# Side-chain substitutions in a minibinder against a Cupriavidus cupin

A methionine projects from a strand of this Cupriavidus cupin, offering a flexible, nonpolar side chain to an approaching protein. In the starting design, a 75-residue minibinder, two helices packed against it.

Target sequence: MPPRRSAPAHDARTEGVFSRVDAMTLEDCPIEPDWVRAGQPHARAATHAMARDGLASTHLWECSAGAFAWRFSVEETVLILDGEVRVTSPGGQVRTLRAGDVGHFPAHTTWLWEVDGHVRKIAFCRREVPWPLRLATRALDRLLERARALRPAGGAWRRAGGDAGMSSAP

Starting binder sequence: MTYEEKKELFWIGVTAYFQYVMERLRELERSGESDSEEAKELRAKKSILQRLFFKVNEQGKFTPEMVEEFLEVLR

Predicted complex (target, then binder):
Amino acid sequence: MPPRRSAPAHDARTEGVFSRVDAMTLEDCPIEPDWVRAGQPHARAATHAMARDGLASTHLWECSAGAFAWRFSVEETVLILDGEVRVTSPGGQVRTLRAGDVGHFPAHTTWLWEVDGHVRKIAFCRREVPWPLRLATRALDRLLERARALRPAGGAWRRAGGDAGMSSAP
Amino acid sequence: MTYEEKKELFWIGVTAYFQYVMERLRELERSGESDSEEAKELRAKKSILQRLFFKVNEQGKFTPEMVEEFLEVLR
Repeated sequence: MPPRRSAPAHDARTEGVFSRVDAMTLEDCPIEPDWVRAGQPHARAATHAMARDGLASTHLWECSAGAFAWRFSVEETVLILDGEVRVTSPGGQVRTLRAGDVGHFPAHTTWLWEVDGHVRKIAFCRREVPWPLRLATRALDRLLERARALRPAGGAWRRAGGDAGMSSAP
Repeated sequence: MTYEEKKELFWIGVTAYFQYVMERLRELERSGESDSEEAKELRAKKSILQRLFFKVNEQGKFTPEMVEEFLEVLR
């Protein structure tokens, strides 16, 4: 008996996208040859999802043994799932990331990555807003700053409902 | 247009089409059409688009060869 055809209203905008990391289909994603420093690292990747504006994305990535200078064009937060990698920052600080470790790599930085055997990670990538939109957000920020300057000083009125002035705990 | 402006436009185009292809493929799979000719064509396009997206978005790469590949995918 063929399955009943569900309504094709399965829109990722409302229903989300779900994957198991061990079931995603990885495809070759060669590292730029100019970035390679040692060995023959073989990278593979799969895109899980992209934000609707395209400025953020989530990827599964893996790489075999080798060393390369990764030039981050976007900021990237990684969770290591398996294996390990030694990373060297632009300032020369060295850290080894293993399964369970979370790291954040700023955009426009170059890091040496050294993989002794294998590494697999989930990456959360965030791109800057495009230059025309950056100009608009700067203009809006100036307008909001002017609006704040025209209001009485004195904090947040303790926010609605007696909310204790929230501390921003990043 | 400057090089950076052309790169931004390329990124926009690749990103938008890649998103479309991924969503359309998910729709075809959910409706039981994974073996359709459309699904097969879209999987081939997806492979190329993913690579182009990684190059431009992750590695900051933008070359005339990448533009040619993207135009080929759009056919």

All structures and outcomes here come from prediction, and none was measured.

The methionine, target M50, was surrounded by binder T15, F18, Q19 and M22 from helix 1 and F53 from helix 2. Each variant was built on, and compared with, the current lead, which was at first the starting design. Substitutions always refer to the binder.

## K to R at position 46

Arginine at this helix 2 position was predicted to be tolerated. Binder K46 had no stable contact with the target, and R46 only grazed target E27. One positive side chain had replaced another with little effect on the interface, and the starting design remained the current lead.

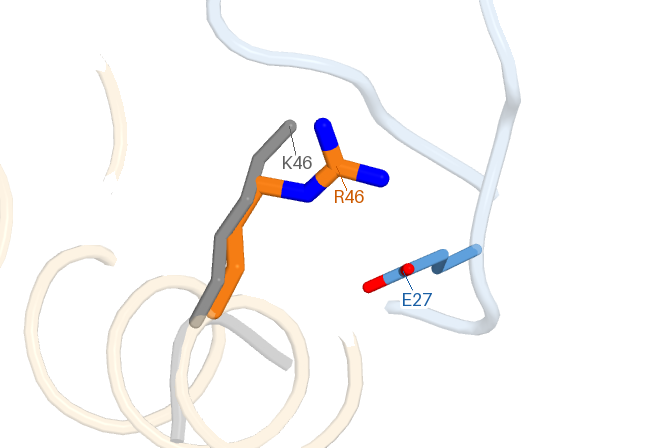
K to R at position 46 near target E27, with the old side chain gray, the new one orange and the target blue. Throughout, dashed lines are the polar contacts of just the one model drawn; a bond that most other predictions lack is treated as absent in the text.

## R to A at position 30

Shortening this helix 1 residue to alanine left the prediction about level. Binder R30 had rested against target H10 and hydrogen-bonded to its backbone. A30 preserved the packing without the bond, which suggests that the bond contributed little. The substitution was not kept.

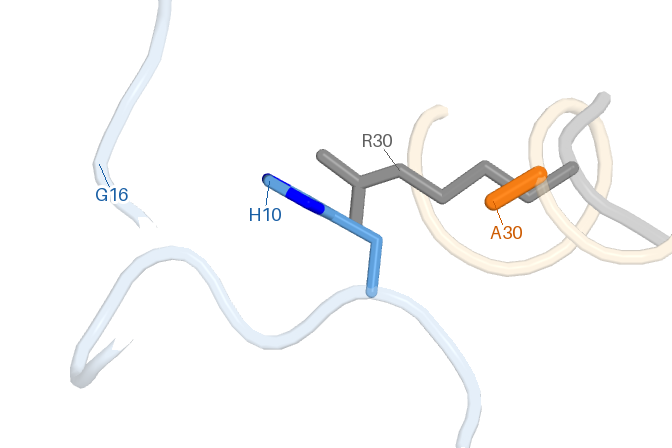
R to A at position 30, with target H10 and G16.

## W to R at position 11, K to R at position 46 and S to A at position 47

This triple variant outperformed the starting design in silico and became the current lead. On helix 1, binder W11 had covered target G54, L55 and R127, whereas R11 lay against R127 alone, despite their shared positive charge. On helix 2, R46 brushed target T25, and A47 packed against target E27 where serine had made a hydrogen bond.

Elsewhere, binder N57 gave up its backbone bond to target S73 and bonded to target R127 through both backbone and side chain. Binder E8 lost its salt bridge to that arginine, and binder R30 its packing on target H10. The new bonds may have outweighed the losses, but no single substitution can take the credit.

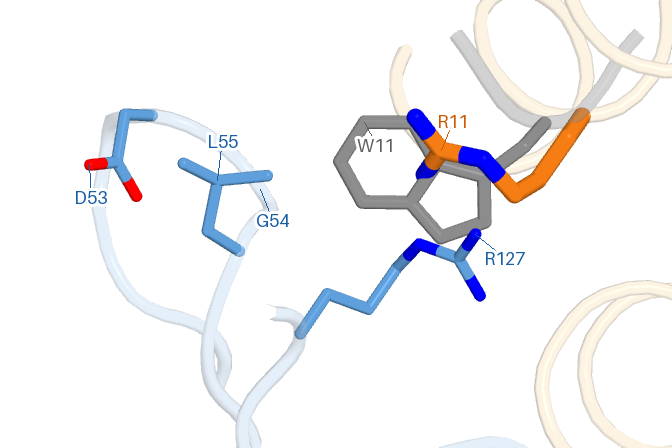
W to R at position 11, with target D53, G54, L55 and R127.

## F to L at position 54

Leucine here on helix 2 came out about even with the current lead and was not adopted. Binder F54 had contacted target C29, A45 and H59, and the smaller L54 retained C29 and H59. Neighboring binder K55 gained polar contacts with target P30 and E32. An aromatic ring appeared dispensable when another hydrophobic group took its place.

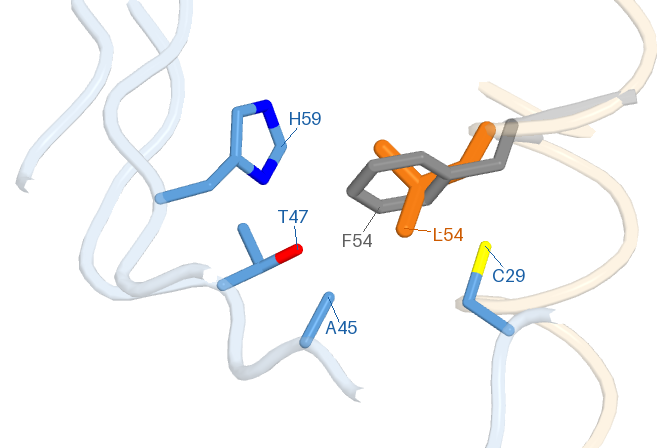
F to L at position 54, with target C29, A45, T47 and H59.

## Q to E at position 19, R to Y at position 26 and F to I at position 53

Together, these substitutions were predicted to be severely damaging and were discarded. On helix 1, Q19 had packed against target M50 and bonded to the backbone of target A51, while R26 leaned on target V17. On helix 2, F53 had covered target M50 and H59. The variant could not be placed reliably on the target, so its contacts offer no way to divide the blame.

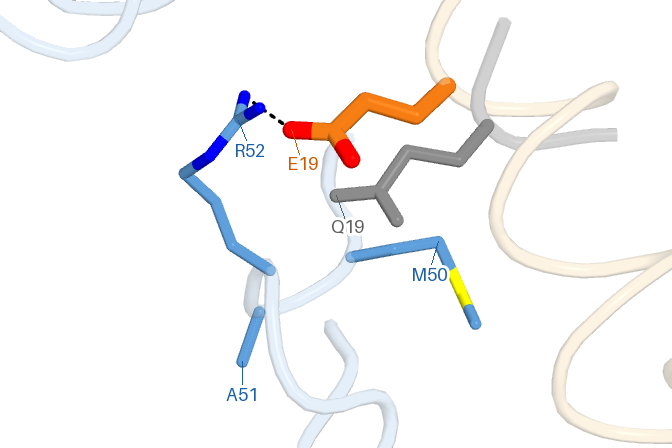
Q to E at position 19, with target M50, A51 and R52.

## R to K at position 26

With lysine at this helix 1 site, the design was predicted to bind worse, so arginine stayed. Binder R26 had packed against target V17, which K26 scarcely reached, and binder A47 lost contact with target E27. Since the charge was conserved, arginine's length and flat guanidinium group probably made the difference.

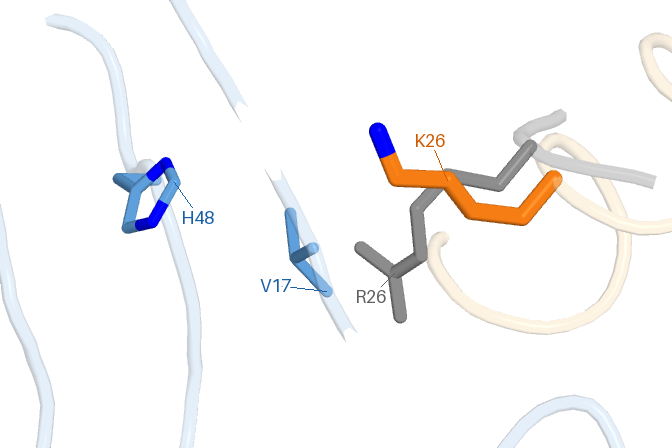
R to K at position 26, with target V17 and H48.

## E to D at position 23

The shorter acid on helix 1 made no appreciable difference in silico. Binder E23 had only skimmed target R13, while D23 formed a salt bridge with target R52. Surface ion pairs compete with water, which may explain why this one brought no gain. The current lead was unchanged.

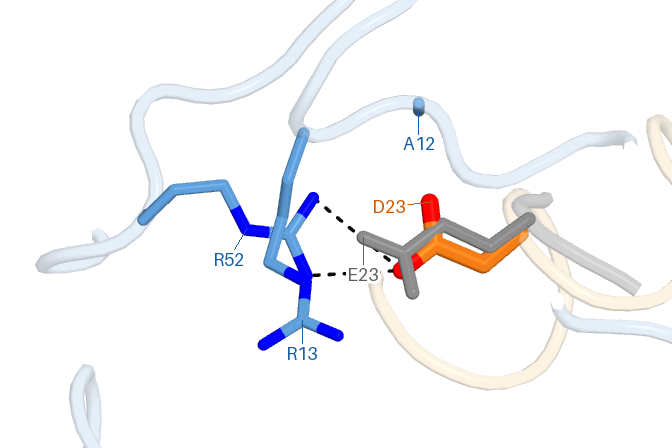
E to D at position 23, with target A12, R13 and R52.

## Q to N at position 19, R to K at position 30 and E to R at position 58

This combination came out behind in the prediction and was dropped. On helix 1, N19 still met target M50 but lacked glutamine's bond to the target A51 backbone, and K30 lost a faint contact with target A12. On helix 2, R58 replaced a like-charge approach to target E76 with a salt bridge, but came close to positively charged target K121.

Binder M22, A47 and Q50 also lost packing. Any benefit from the salt bridge seems to have been outweighed, although the three effects cannot be separated.

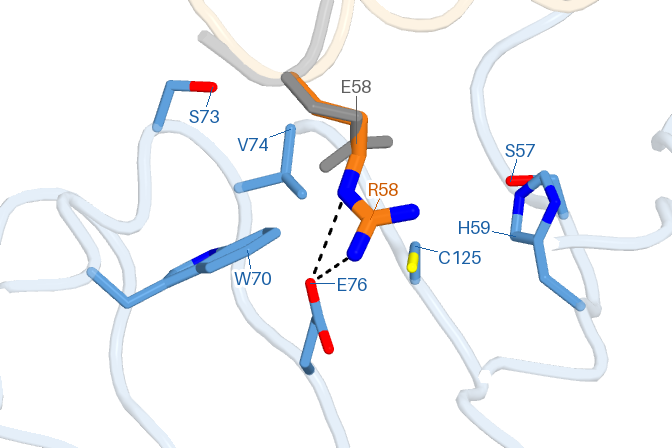
E to R at position 58, with target residues including S73, E76 and C125.

## M to N at position 22

Asparagine at this helix 1 position underperformed in silico and was not retained. Binder M22 had lain across target T47 and M50, whereas N22 kept just a glancing contact with M50. Binder A47 also slipped off target E27. A short, polar amide was probably a poor replacement for nonpolar packing against this strand.

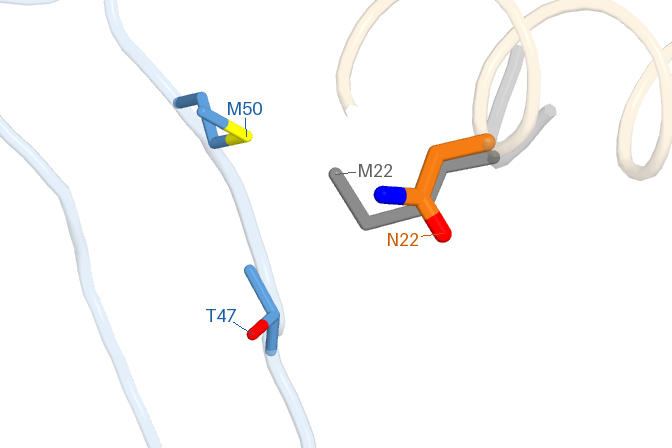
M to N at position 22, with target T47 and M50.

## F to R at position 54

Placing arginine here on helix 2 was expected to hurt binding, and phenylalanine stayed. Of the ring's target partners, C29, A45 and H59, R54 kept only C29. Farther away, binder T15 lost its packing and binder N57 its backbone bond to target R127. As leucine had been tolerated, the likely problem was a long, charged group at a site suited to a hydrophobic one.

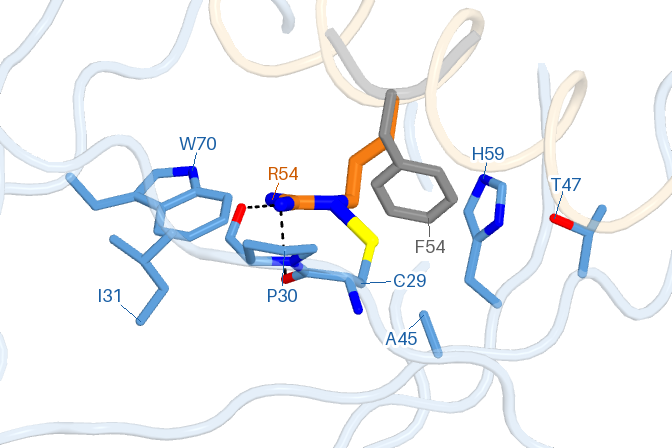
F to R at position 54, with target residues including C29, A45 and H59.

## E to D at position 8, R to Q at position 30 and Q to Y at position 50

The variant fell far behind in the prediction and was set aside. Binder E8 and R30 on helix 1 had made only marginal contacts, but Q50 on helix 2 had packed against target A46 and hydrogen-bonded to target A45 and T47. No trustworthy arrangement of the new complex emerged. A bulky tyrosine cannot reproduce an amide's bonding pattern, making position 50 a plausible but unproven cause.

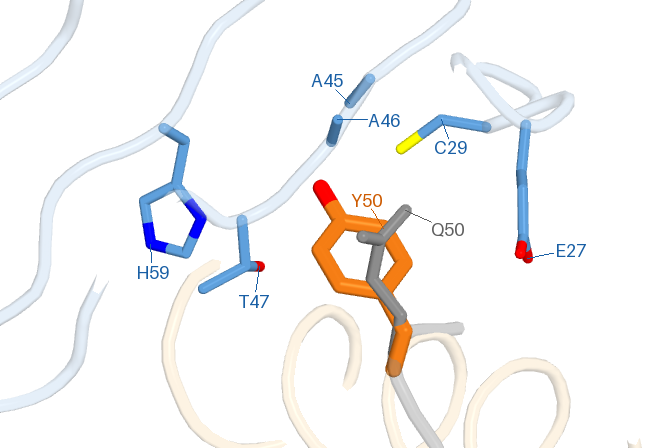
Q to Y at position 50, with target residues including A45, A46 and T47.

## N to L at position 57

Leucine at this helix 2 site was predicted to be damaging and was not carried forward. Binder N57 had held target R127 through backbone and side-chain hydrogen bonds. L57 instead packed against target V74, with its backbone bonded to target S73. Binder E8 regained its salt bridge to target R127, but this apparently did not make up for asparagine's bonds.

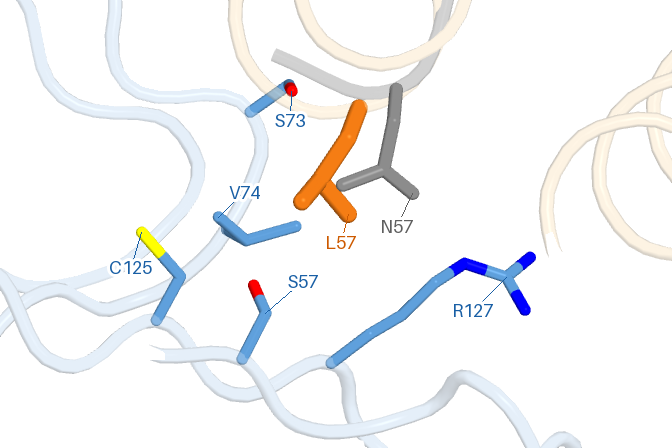
N to L at position 57, with target residues including S73, V74 and R127.

## A to V at position 47, F to I at position 53 and K to R at position 61

This variant was predicted to bind far worse, and the current lead stood. On helix 2, A47 had touched target E27, and F53 target M50 and H59. In the following loop, K61 had formed a salt bridge with target E32. The new complex was too uncertain for its contacts to be read. Both variants containing I53 fared very poorly, casting suspicion on its branched shape, but it was never tested alone.

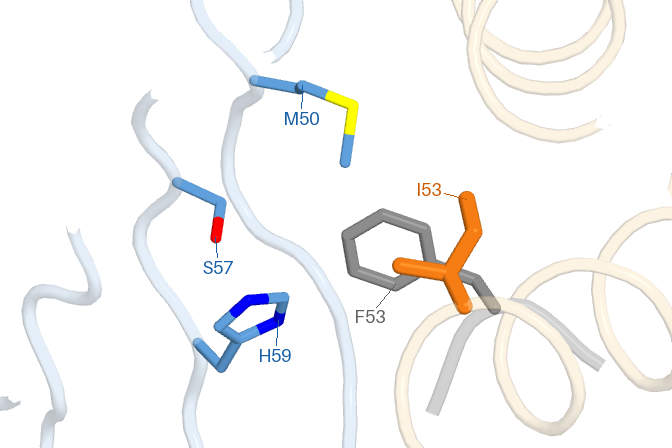
F to I at position 53, with target M50, S57 and H59.

## F to Y at position 53

Tyrosine here on helix 2 was predicted to be tolerated, though it was not adopted. Like phenylalanine, Y53 covered target M50 and H59, and it added packing and a hydrogen bond with target S57. The shared aromatic ring probably did the useful work, with little net return from the hydroxyl.

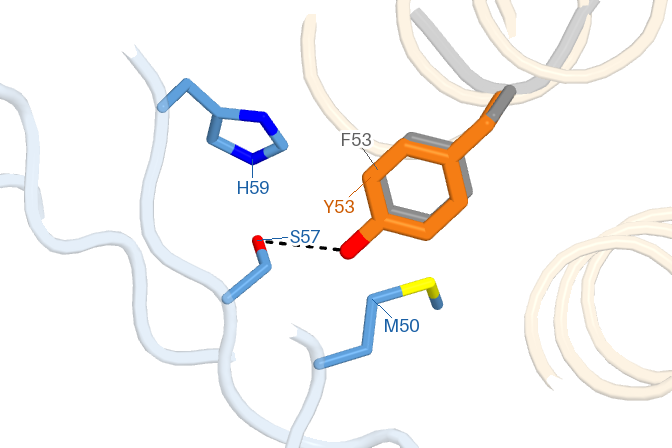
F to Y at position 53, with target M50, S57 and H59.

## M to L at position 22

The variant with leucine at this helix 1 position came out ahead in the prediction and became the current lead. Binder L22 kept methionine's contact with target T47 but not that with target M50. On helix 2, R46 gained a salt bridge with target E27, and Q50 settled against target A45.

Leucine resembles asparagine in shape, so their opposite outcomes point to a preference for a nonpolar side chain. Its compactness relative to methionine may also have let the helices sit better.

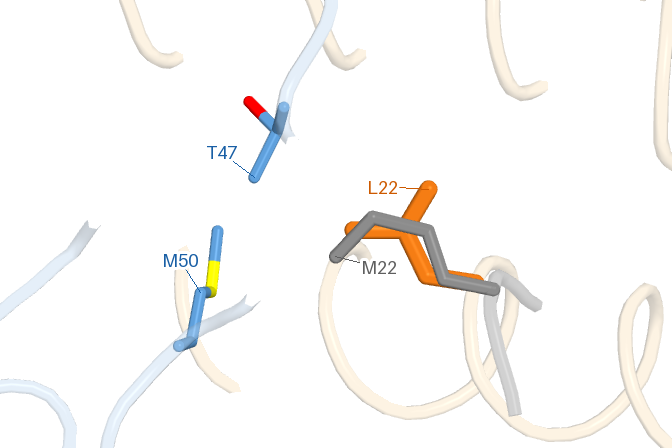
M to L at position 22, with target T47 and M50.

## R to Q at position 11, E to A at position 23 and R to K at position 26

These helix 1 substitutions underperformed by a wide margin in silico and were rejected. Binder Q11 still packed against target R127, now without the like-charge pairing, and K26 maintained contact with target V17. A23 lost glutamate's packing on target R13, and binder N57 lost its hydrogen bonds to target R127. Losing those bonds and introducing K26 had each accompanied earlier setbacks, so both may have contributed.

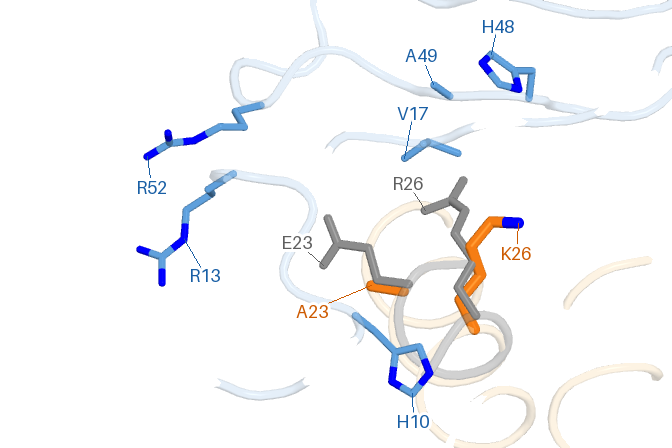
R to K at position 26 and E to A at position 23, with target residues including R13, V17, H48 and R52.

## E to N at position 58

Asparagine at this helix 2 site was predicted to be advantageous, and the variant became the current lead. Binder E58 had placed its negative charge near target E76. Neutral N58 hydrogen-bonded to that carboxylate while retaining a backbone bond to target S73. Turning repulsion into a hydrogen bond probably explains the gain, and unlike arginine, asparagine brought no positive charge toward target K121.

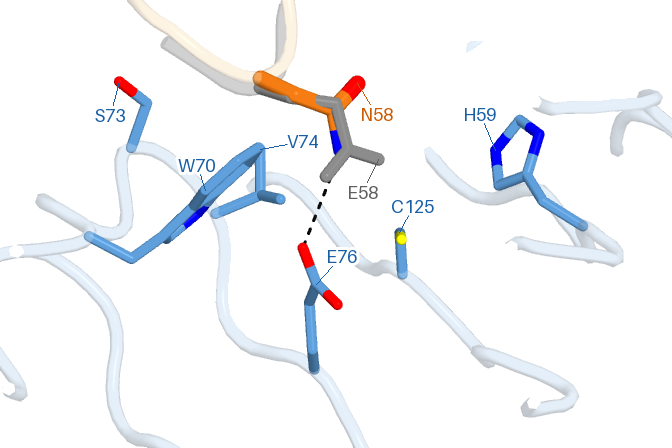
E to N at position 58, with target residues including S73, E76 and C125.

## F to Y at position 18

Adding a hydroxyl to this helix 1 ring was expected to hurt binding, so phenylalanine remained. Binder Y18 preserved the packing against target T47 and M50 and added a hydrogen bond to T47. Binder Q50, however, lost its own bonds to that threonine and its packing on target A46, bonding to the target A45 backbone instead. The hydroxyl seems to have displaced a more valuable partner.

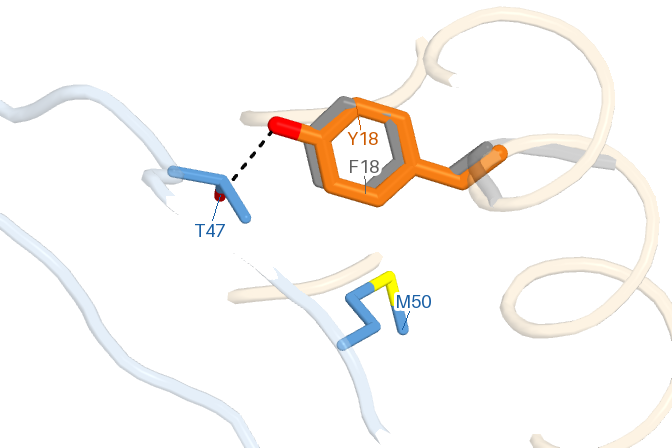
F to Y at position 18, with target T47 and M50.

## The resulting design

The best design overall was predicted to bind far better than the start. It carried W to R at position 11, M to L at position 22, K to R at position 46, S to A at position 47 and E to N at position 58.

Final binder sequence: MTYEEKKELFRIGVTAYFQYVLERLRELERSGESDSEEAKELRAKRAILQRLFFKVNNQGKFTPEMVEEFLEVLR

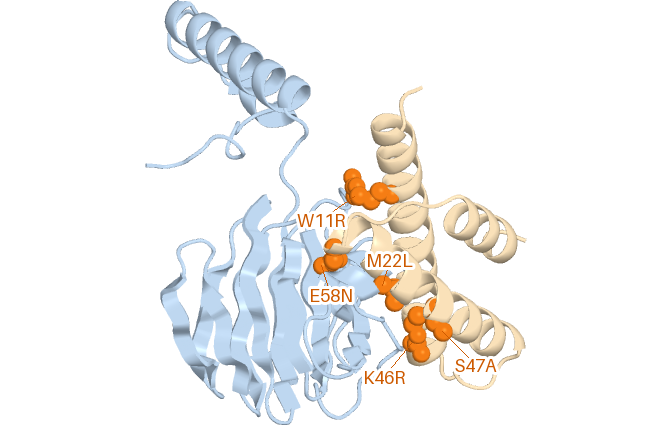
The whole final complex, with the target pale blue, the binder pale orange and side chains that differ from the start as orange spheres.

## What this target wants from a binder

The predictions favored nonpolar cover over target T47, M50 and H59, supplied by phenylalanine at binder position 18, leucine at 22 and an aromatic ring at 53. Beside target C29, position 54 accepted either phenylalanine or leucine.

Around that patch, they favored neutral amides, with binder N57 bonding to target R127 and binder N58 to target E76. Binder Q19 and Q50 bonded to target A51 and T47 respectively, although these glutamines were changed only in combinations. Arginine was preferred to lysine at position 26, against target V17. Binder R46 and K61 supplied salt bridges to target E27 and E32, while R11, R46 and A47 were supported as a set.

The predictions argued against a short polar residue at position 22, arginine at 54, leucine at 57, an acid at 58 and a competing hydroxyl at 18. With less certainty, they also disfavored tyrosine at 50 and isoleucine at 53.